# Designing a nanobody against bacterial acylphosphatase

The target, bacterial acylphosphatase: MKAFFARVEGRVQGVGFRYSCLQKARALGLVGWVRNTPDGAVEVYAEGPEAALEELARWLHKGPLYAQVLNVEIRPMQPTATHHEFRIAY

The starting nanobody, numbered sequentially along its chain: EVQLVESGGGLVQPGGSLTLSCAASGFTFSDKAMAWYRQAPGKKRELVAYIFTLGTTGYMKSVKGRFTISRDNAKNSVYLQMNSLRAEDTAVYYCAAWASGPGLDYWGQGTLVTVSS

All structures and effects on binding described here are computed predictions, not measurements.

## Ala99 to Gly and Gly103 to Pro

Q: In the binder's CDR3 loop, Ala99 has no lasting target contact and Gly103 only grazes target Gln78. What happens when they become Gly and Pro, respectively?

A: The variant is expected to be a stronger binder, and it becomes the parent sequence, the base for further mutations. Gly99 brushes target Lys2, while Pro103 makes no stable contact. Elsewhere, binder Tyr50 gains a hydrogen bond to the backbone of target Val72, and binder Phe52 settles against target Phe4. The benefit may be indirect, through loop shape.

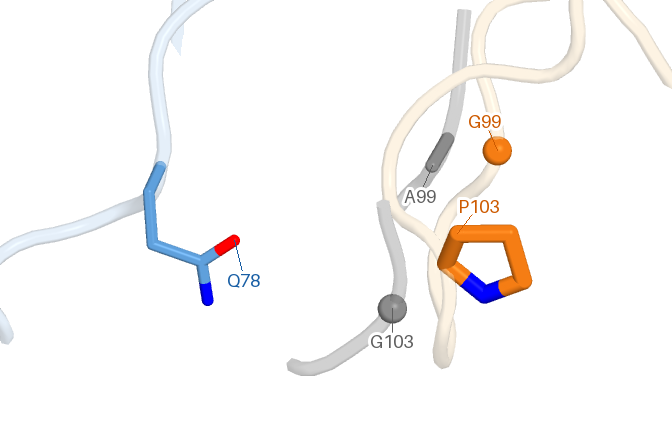
Ala99 to Gly and Gly103 to Pro, with old side chains gray, new ones orange and target Gln78 blue. Throughout, dashed lines are the polar contacts of just the one model drawn; the discussion ignores those that don't recur across predictions.

## Asp31 to Glu and Leu104 to Gln

Q: Binder Asp31 in CDR1 lightly touches target Lys2 and Glu50, and Leu104 in CDR3 skims target Met77 and Gln78. How do a longer Glu31 and a polar Gln104 fare?

A: A weaker binder is expected, so the parent sequence stays. The variant cannot be placed reliably on the target, and the faint original contacts do not explain why.

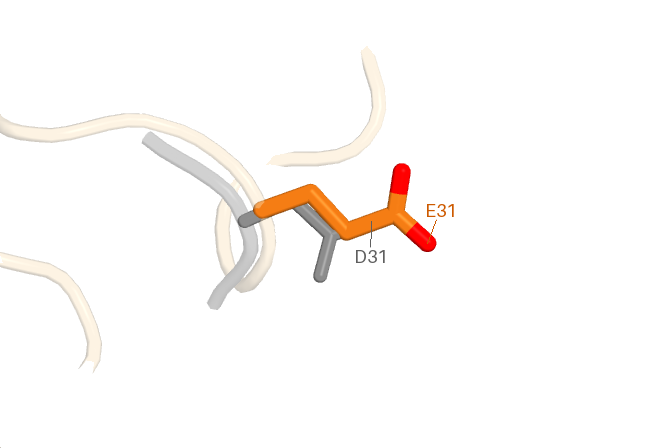
Asp31 to Glu, with no target residue near enough to draw.

## Thr53 to Glu and Gly58 to Gln

Q: In CDR2, Thr53 hydrogen-bonds to target Glu54 through both backbone and side chain, while Gly58 just reaches target His61. What do Glu53 and Gln58 do?

A: They are expected to make a much weaker binder and are dropped. No dependable binding arrangement emerges. An acid beside target Glu54 may be repelled, and Gln58 may need more room than is available.

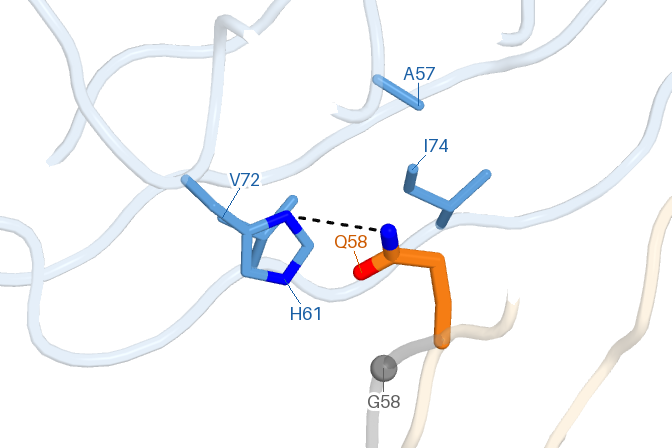
Gly58 to Gln, with target Ala57, His61, Val72 and Ile74.

## Phe52 to Leu and Thr53 to Ser

Q: CDR2's Phe52 rests against target Phe4, Glu54, Ala57 and Ile74, and binder Thr53 hydrogen-bonds to target Glu54. What follows from trimming them to Leu and Ser?

A: This variant is expected to be a stronger binder, and both mutations are carried forward. The nanobody shifts. Leu52 still meets target Glu54 and Ile74, and Ser53 hydrogen-bonds to target Glu50 while keeping its backbone bond to Glu54. Binder Leu54 gains contact with target Glu50 and Ala51, as does binder Trp98 with target Arg75, although binder Lys61 loses its salt bridge to target Glu9. Smaller side chains may let CDR2 sit better along the target helix.

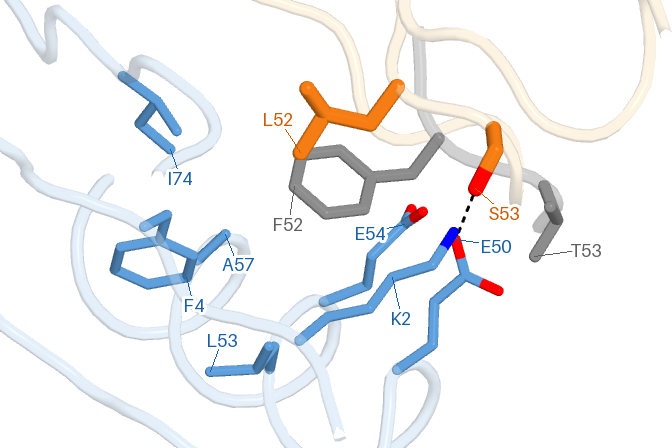
Phe52 to Leu and Thr53 to Ser, with target Phe4, Glu50, Glu54, Ala57 and Ile74.

## Ala33 to Ser and Gly101 to Trp

Q: Ala33 in CDR1 grazes target Pro76, and Gly101 in CDR3 grazes target Arg75 and Pro76. What is the effect of Ser33 together with Trp101?

A: The pair is expected to give a much weaker binder, leaving the parent sequence in place. The modelled complex is uncertain. Either the added hydroxyl or the large ring could disturb the fit, and this variant cannot separate them.

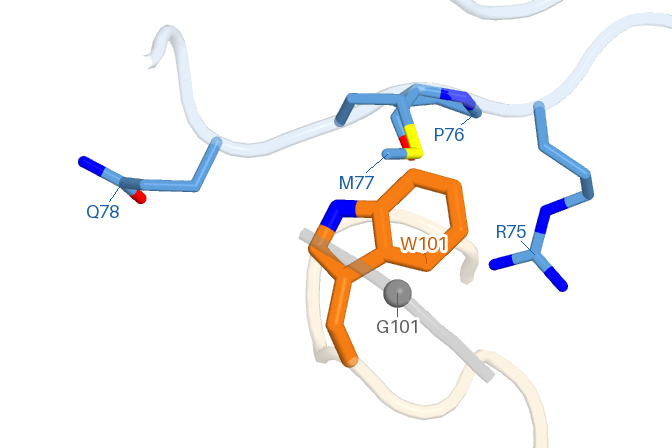
Gly101 to Trp, overlaid on the parent's pose, with target Arg75, Pro76, Met77 and Gln78.

## Tyr50 to Trp and Tyr59 to Ser

Q: In CDR2, Tyr50 hydrogen-bonds to target His61 and the Val72 backbone and lies against Ile74, while binder Tyr59 skims target Asn71. How do Trp50 and Ser59 compare?

A: Predicted binding is much weaker, and neither mutation is kept. No convincing placement is found. Trp is bulkier than Tyr and lacks its hydroxyl, so it probably cannot reproduce those hydrogen bonds, though Ser59 may also contribute.

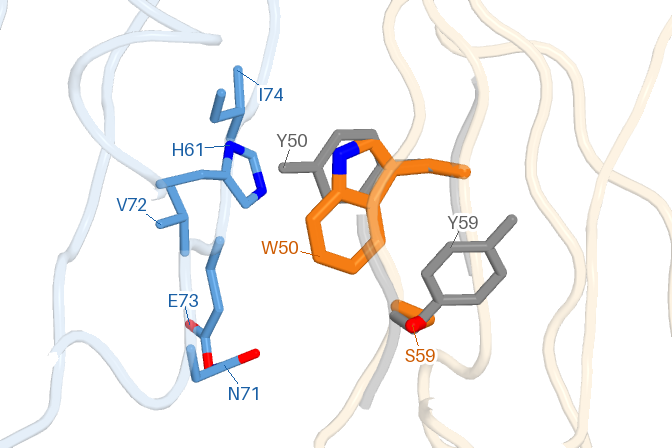
Tyr50 to Trp and Tyr59 to Ser, overlaid on the parent's pose, with target His61, Asn71, Val72 and Ile74.

## Gly101 to Trp and Pro103 to Gly

Q: CDR3's Gly101 has only glancing contact with target Arg75 and Pro76, and binder Pro103 has none that persists. What if Trp101 is paired with a return to Gly103?

A: The result is expected to be a much stronger binder and becomes the parent sequence. Trp101 forms backbone-to-backbone hydrogen bonds with target Pro76 and Gln78 and leans on Met77. Binder Ser100 trades a hydrogen bond to target Gln78 for packing against Pro76 and Met77.

Trp101 fares poorly alongside Ser33 and Pro103, so context matters. Flexible Gly103 may let the loop align with the target backbone, or Ser33 may be the obstacle in that earlier variant.

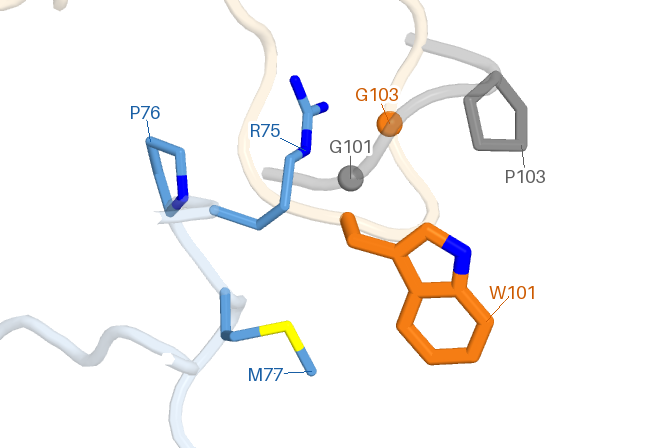
Gly101 to Trp and Pro103 to Gly, with target Arg75, Pro76 and Met77.

## Trp101 to Phe and Asp105 to Tyr

Q: In CDR3, Trp101 engages target Pro76 through Gln78, and binder Asp105 forms a salt bridge with target Arg75. What comes of Phe101 and Tyr105?

A: A much weaker binder is expected, and the variant is set aside. Its position on the target is unresolved. Neutral Tyr cannot keep the salt bridge, and Phe may cover target Met77 less well.

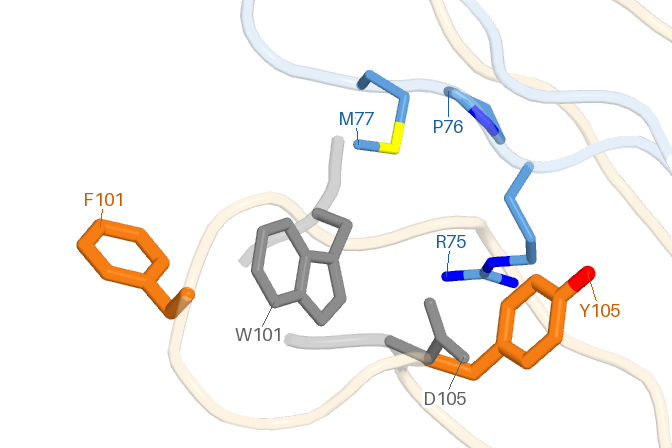
Trp101 to Phe and Asp105 to Tyr, overlaid on the parent's pose, with target Arg75, Pro76 and Met77.

## Ser53 to Thr and Trp101 to Gly

Q: Binder Ser53 hydrogen-bonds to target Glu50 and Glu54, while binder Trp101 holds target Pro76 through Gln78. What happens when they revert to Thr and Gly?

A: The reversions are expected to yield a much weaker binder and are not retained. Thr53 still bonds to both glutamates, but Gly101 merely brushes target Arg75 and Pro76. Losing Trp101's contacts is the likelier cause, although the mutations are not tested separately.

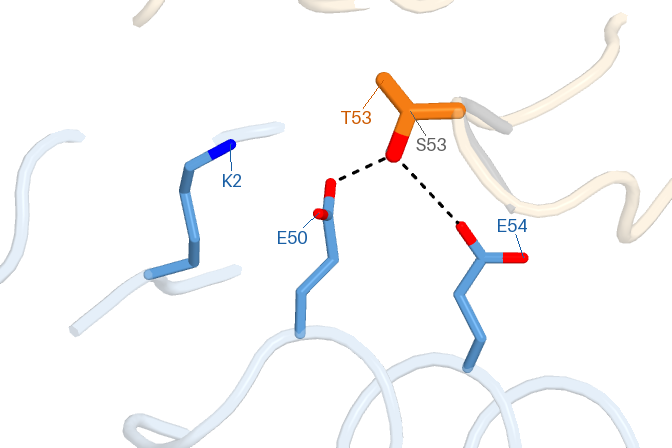
Ser53 to Thr, with target Lys2, Glu50 and Glu54.

## Leu52 to Phe and Pro102 to Thr

Q: Leu52 in CDR2 sits against target Glu54 and Ile74, and Pro102 in CDR3 against target Gln78. How does a variant with Phe52 and Thr102 do?

A: It is expected to bind much more weakly than the parent sequence, which stands. Phe52 regains target Phe4 and Ala57, but the nanobody shifts, binder Ser53 and Leu54 lose their hold on target Glu50, and Thr102 has no steady partner. The larger ring may displace CDR2 from its better seat.

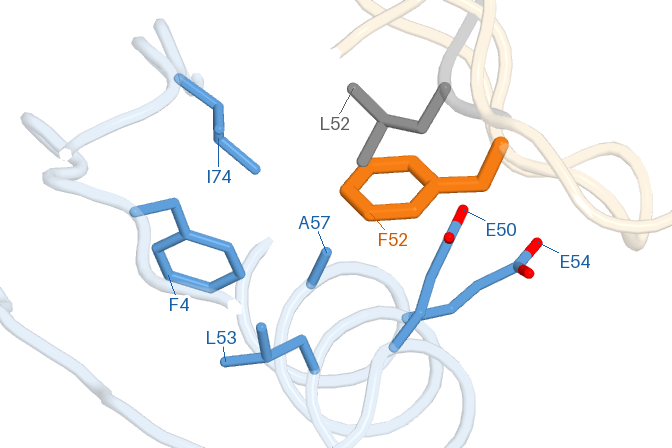
Leu52 to Phe, with target Phe4, Glu50, Glu54, Ala57 and Ile74.

## Ser53 to Asn and Thr56 to Ser

Q: In CDR2, Ser53 bonds to target Glu50 and Glu54. Binder Thr56 hydrogen-bonds to target Glu54 and Arg58 and nestles against both and Ala57. What do Asn53 and Ser56 change?

A: The variant is expected to be a much weaker binder and is discarded. Asn53 keeps the bonds to both glutamates, but Ser56 retains only target Glu54. Binder Tyr50 also loses its bond to target Val72. Threonine's methyl group may help seat the loop, though Asn53 could share the blame.

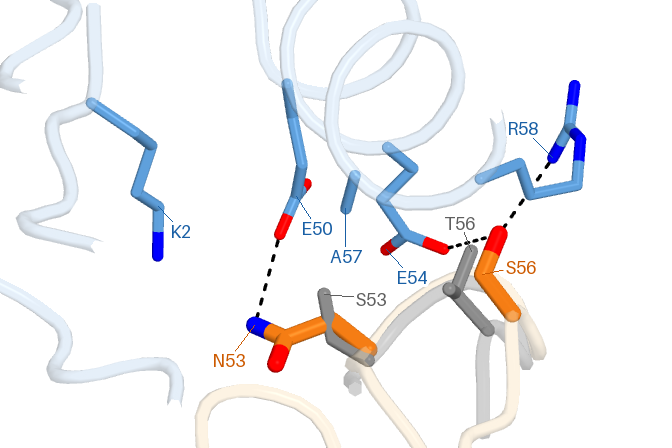
Ser53 to Asn and Thr56 to Ser, with target Glu50, Glu54, Ala57 and Arg58.

## Leu52 to Pro and Gly99 to Pro

Q: Binder Leu52 contacts target Glu54 and Ile74, and binder Gly99 skims target Arg75 and Pro76. What does proline at both positions do?

A: Much weaker binding is predicted, so the parent sequence is unchanged. No reliable complex is obtained. Proline restricts the backbone and removes its amide hydrogen, which could distort either loop.

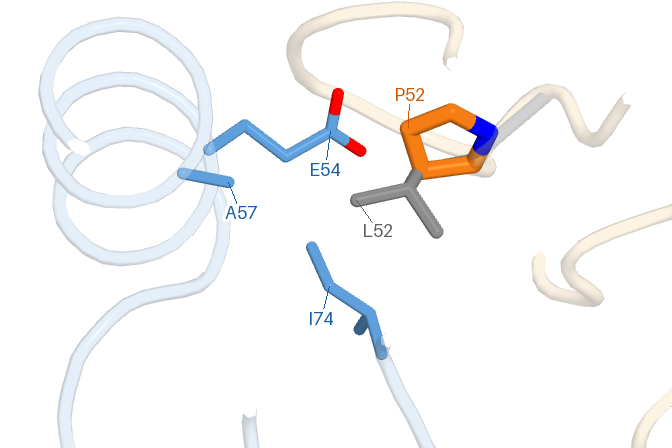
Leu52 to Pro, overlaid on the parent's pose, with target Glu54, Ala57 and Ile74.

## Gly99 to Leu and Ser100 to Lys

Q: In CDR3, Gly99 lightly meets target Arg75 and Pro76, while binder Ser100 fits against target Pro76, Met77 and Gln78. How do Leu99 and Lys100 fare?

A: Together they are expected to make a much weaker binder, and neither is adopted. The docking is uncertain. Larger side chains may crowd this stretch, and Lys adds positive charge near target Arg75.

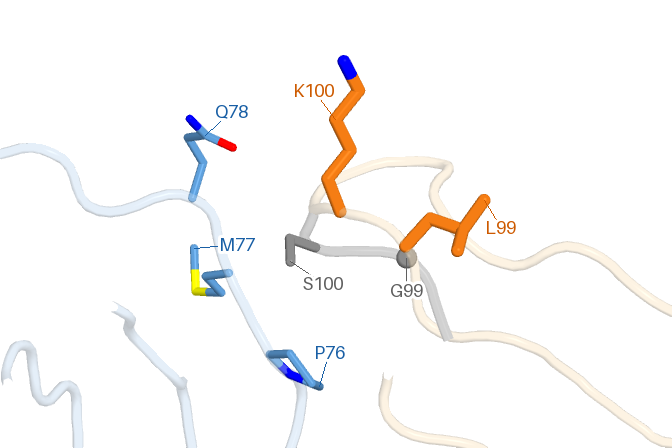
Gly99 to Leu and Ser100 to Lys, with target Pro76, Met77 and Gln78.

## Leu52 to Phe and Trp101 to Glu

Q: Binder Leu52 touches target Glu54 and Ile74, and binder Trp101 runs along target Pro76 through Gln78. What results from Phe52 with Glu101?

A: The expectation is a much weaker binder, and the parent sequence remains. Glu101 makes no lasting contact. Phe52 meets target Phe4, Glu54 and Ala57, again with a shift that costs binder Ser53 its bond to target Glu50. Binder Lys32 also approaches the like-charged target Lys2. Both mutations plausibly contribute.

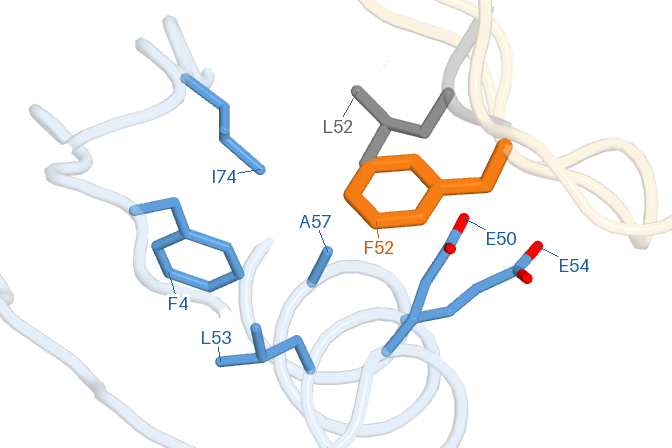
Leu52 to Phe, with target Phe4, Glu50, Glu54, Ala57 and Ile74.

## Thr56 to Asp and Asp105 to Glu

Q: CDR2's Thr56 bonds to target Glu54 and Arg58, and CDR3's Asp105 pairs with target Arg75. What is the effect of Asp56 and Glu105?

A: This variant is expected to be a much weaker binder and is not kept. It has no trustworthy modelled position. Target Glu54 may repel Asp56, while Glu105 preserves the charge but may be too long for the salt bridge.

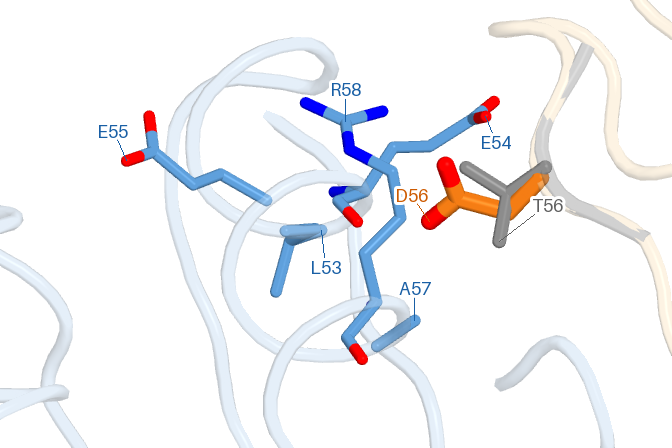
Thr56 to Asp, overlaid on the parent's pose, with target Glu54, Glu55, Ala57 and Arg58.

## Leu54 to Gly and Thr56 to Ser

Q: In CDR2, Leu54 lies against target Glu50, Ala51 and Glu54, and binder Thr56 against target Glu54, Ala57 and Arg58. What if they become Gly and Ser?

A: A much weaker binder is predicted, and both mutations are dropped. The nanobody docks differently, with Gly54 out of steady contact and Ser56 against target Asp39. The removed nonpolar groups probably help hold CDR2 on the helix.

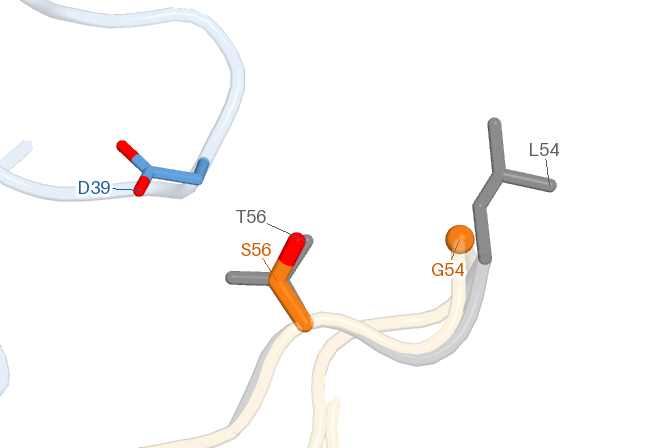
Leu54 to Gly and Thr56 to Ser, with the parent overlaid on the new pose, near target Asp39.

## Ser53 to Phe and Gly55 to Arg

Q: CDR2's Ser53 hydrogen-bonds to target Glu50, and both it and binder Gly55 bond to target Glu54 through their backbones. How do Phe53 and Arg55 compare?

A: They are expected to produce a much weaker binder, so the parent sequence holds. No clear binding mode appears. Although Arg might seem suited to an acidic patch, two bulky residues may keep the loop's backbone away from target Glu54.

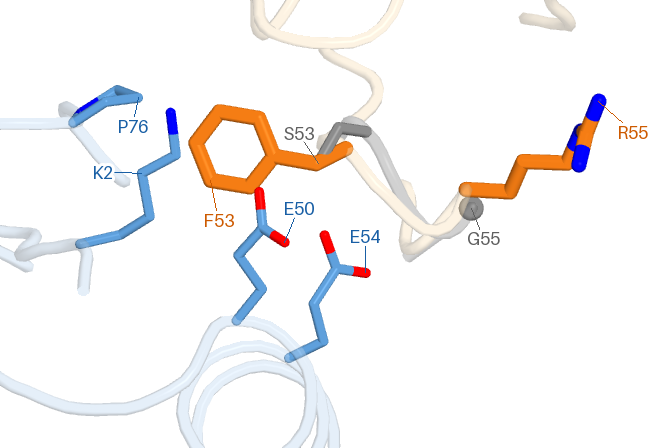
Ser53 to Phe and Gly55 to Arg, with target Lys2, Glu50, Glu54 and Pro76.

## Asp31 to Phe and Ser53 to Asn

Q: The backbone of CDR1's Asp31 now hydrogen-bonds to target Lys2, and binder Ser53 bonds to target Glu50 and Glu54. What follows from Phe31 and Asn53?

A: The variant is expected to be a much weaker binder and is set aside. It adopts a different orientation in which neither new residue keeps target contact. Because Asn53 retains its bonds when paired with Ser56, Phe31 may drive the rearrangement.

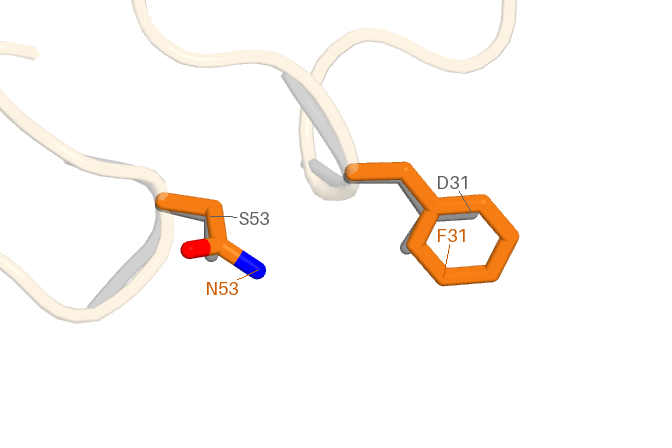
Asp31 to Phe and Ser53 to Asn, with the parent overlaid on the new pose and no target residue near enough to draw.

## What the predictions favor against this target

The best design carries Phe52 to Leu, Thr53 to Ser, Ala99 to Gly and Gly101 to Trp, with position 103 back at Gly. Its interface is modelled with confidence, and it is expected to be a much stronger binder than the starting nanobody.

Its sequence: EVQLVESGGGLVQPGGSLTLSCAASGFTFSDKAMAWYRQAPGKKRELVAYILSLGTTGYMKSVKGRFTISRDNAKNSVYLQMNSLRAEDTAVYYCAAWGSWPGLDYWGQGTLVTVSS

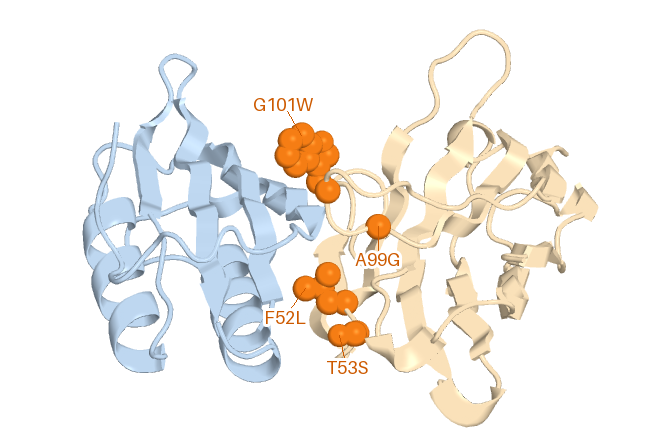
The whole final complex, with the target pale blue, the binder pale orange and side chains that differ from the start as orange spheres.

Against the target helix, the predictions favor a compact CDR2 whose backbone hydrogen-bonds to target Glu54. That means aliphatic Leu52 and Leu54, a small polar Ser53 facing target Glu50, Gly55, and Thr56 with both its hydroxyl and its methyl. Binder Tyr50 links target His61 to the strand bearing Val72 and Ile74.

Along target Ile74 through Gln78, they favor a CDR3 with large aromatic Trp98 and Trp101, small Gly99 and Ser100, Pro102 followed by flexible Gly103, and acidic Asp105 opposite target Arg75.

They disfavor acids at binder positions 53 and 56, Phe or Pro at 52, bulk at 53, 55, 99 and 100, and trimming at 54, 56 or 101. Since every variant changes two residues, these single-position preferences remain inferences.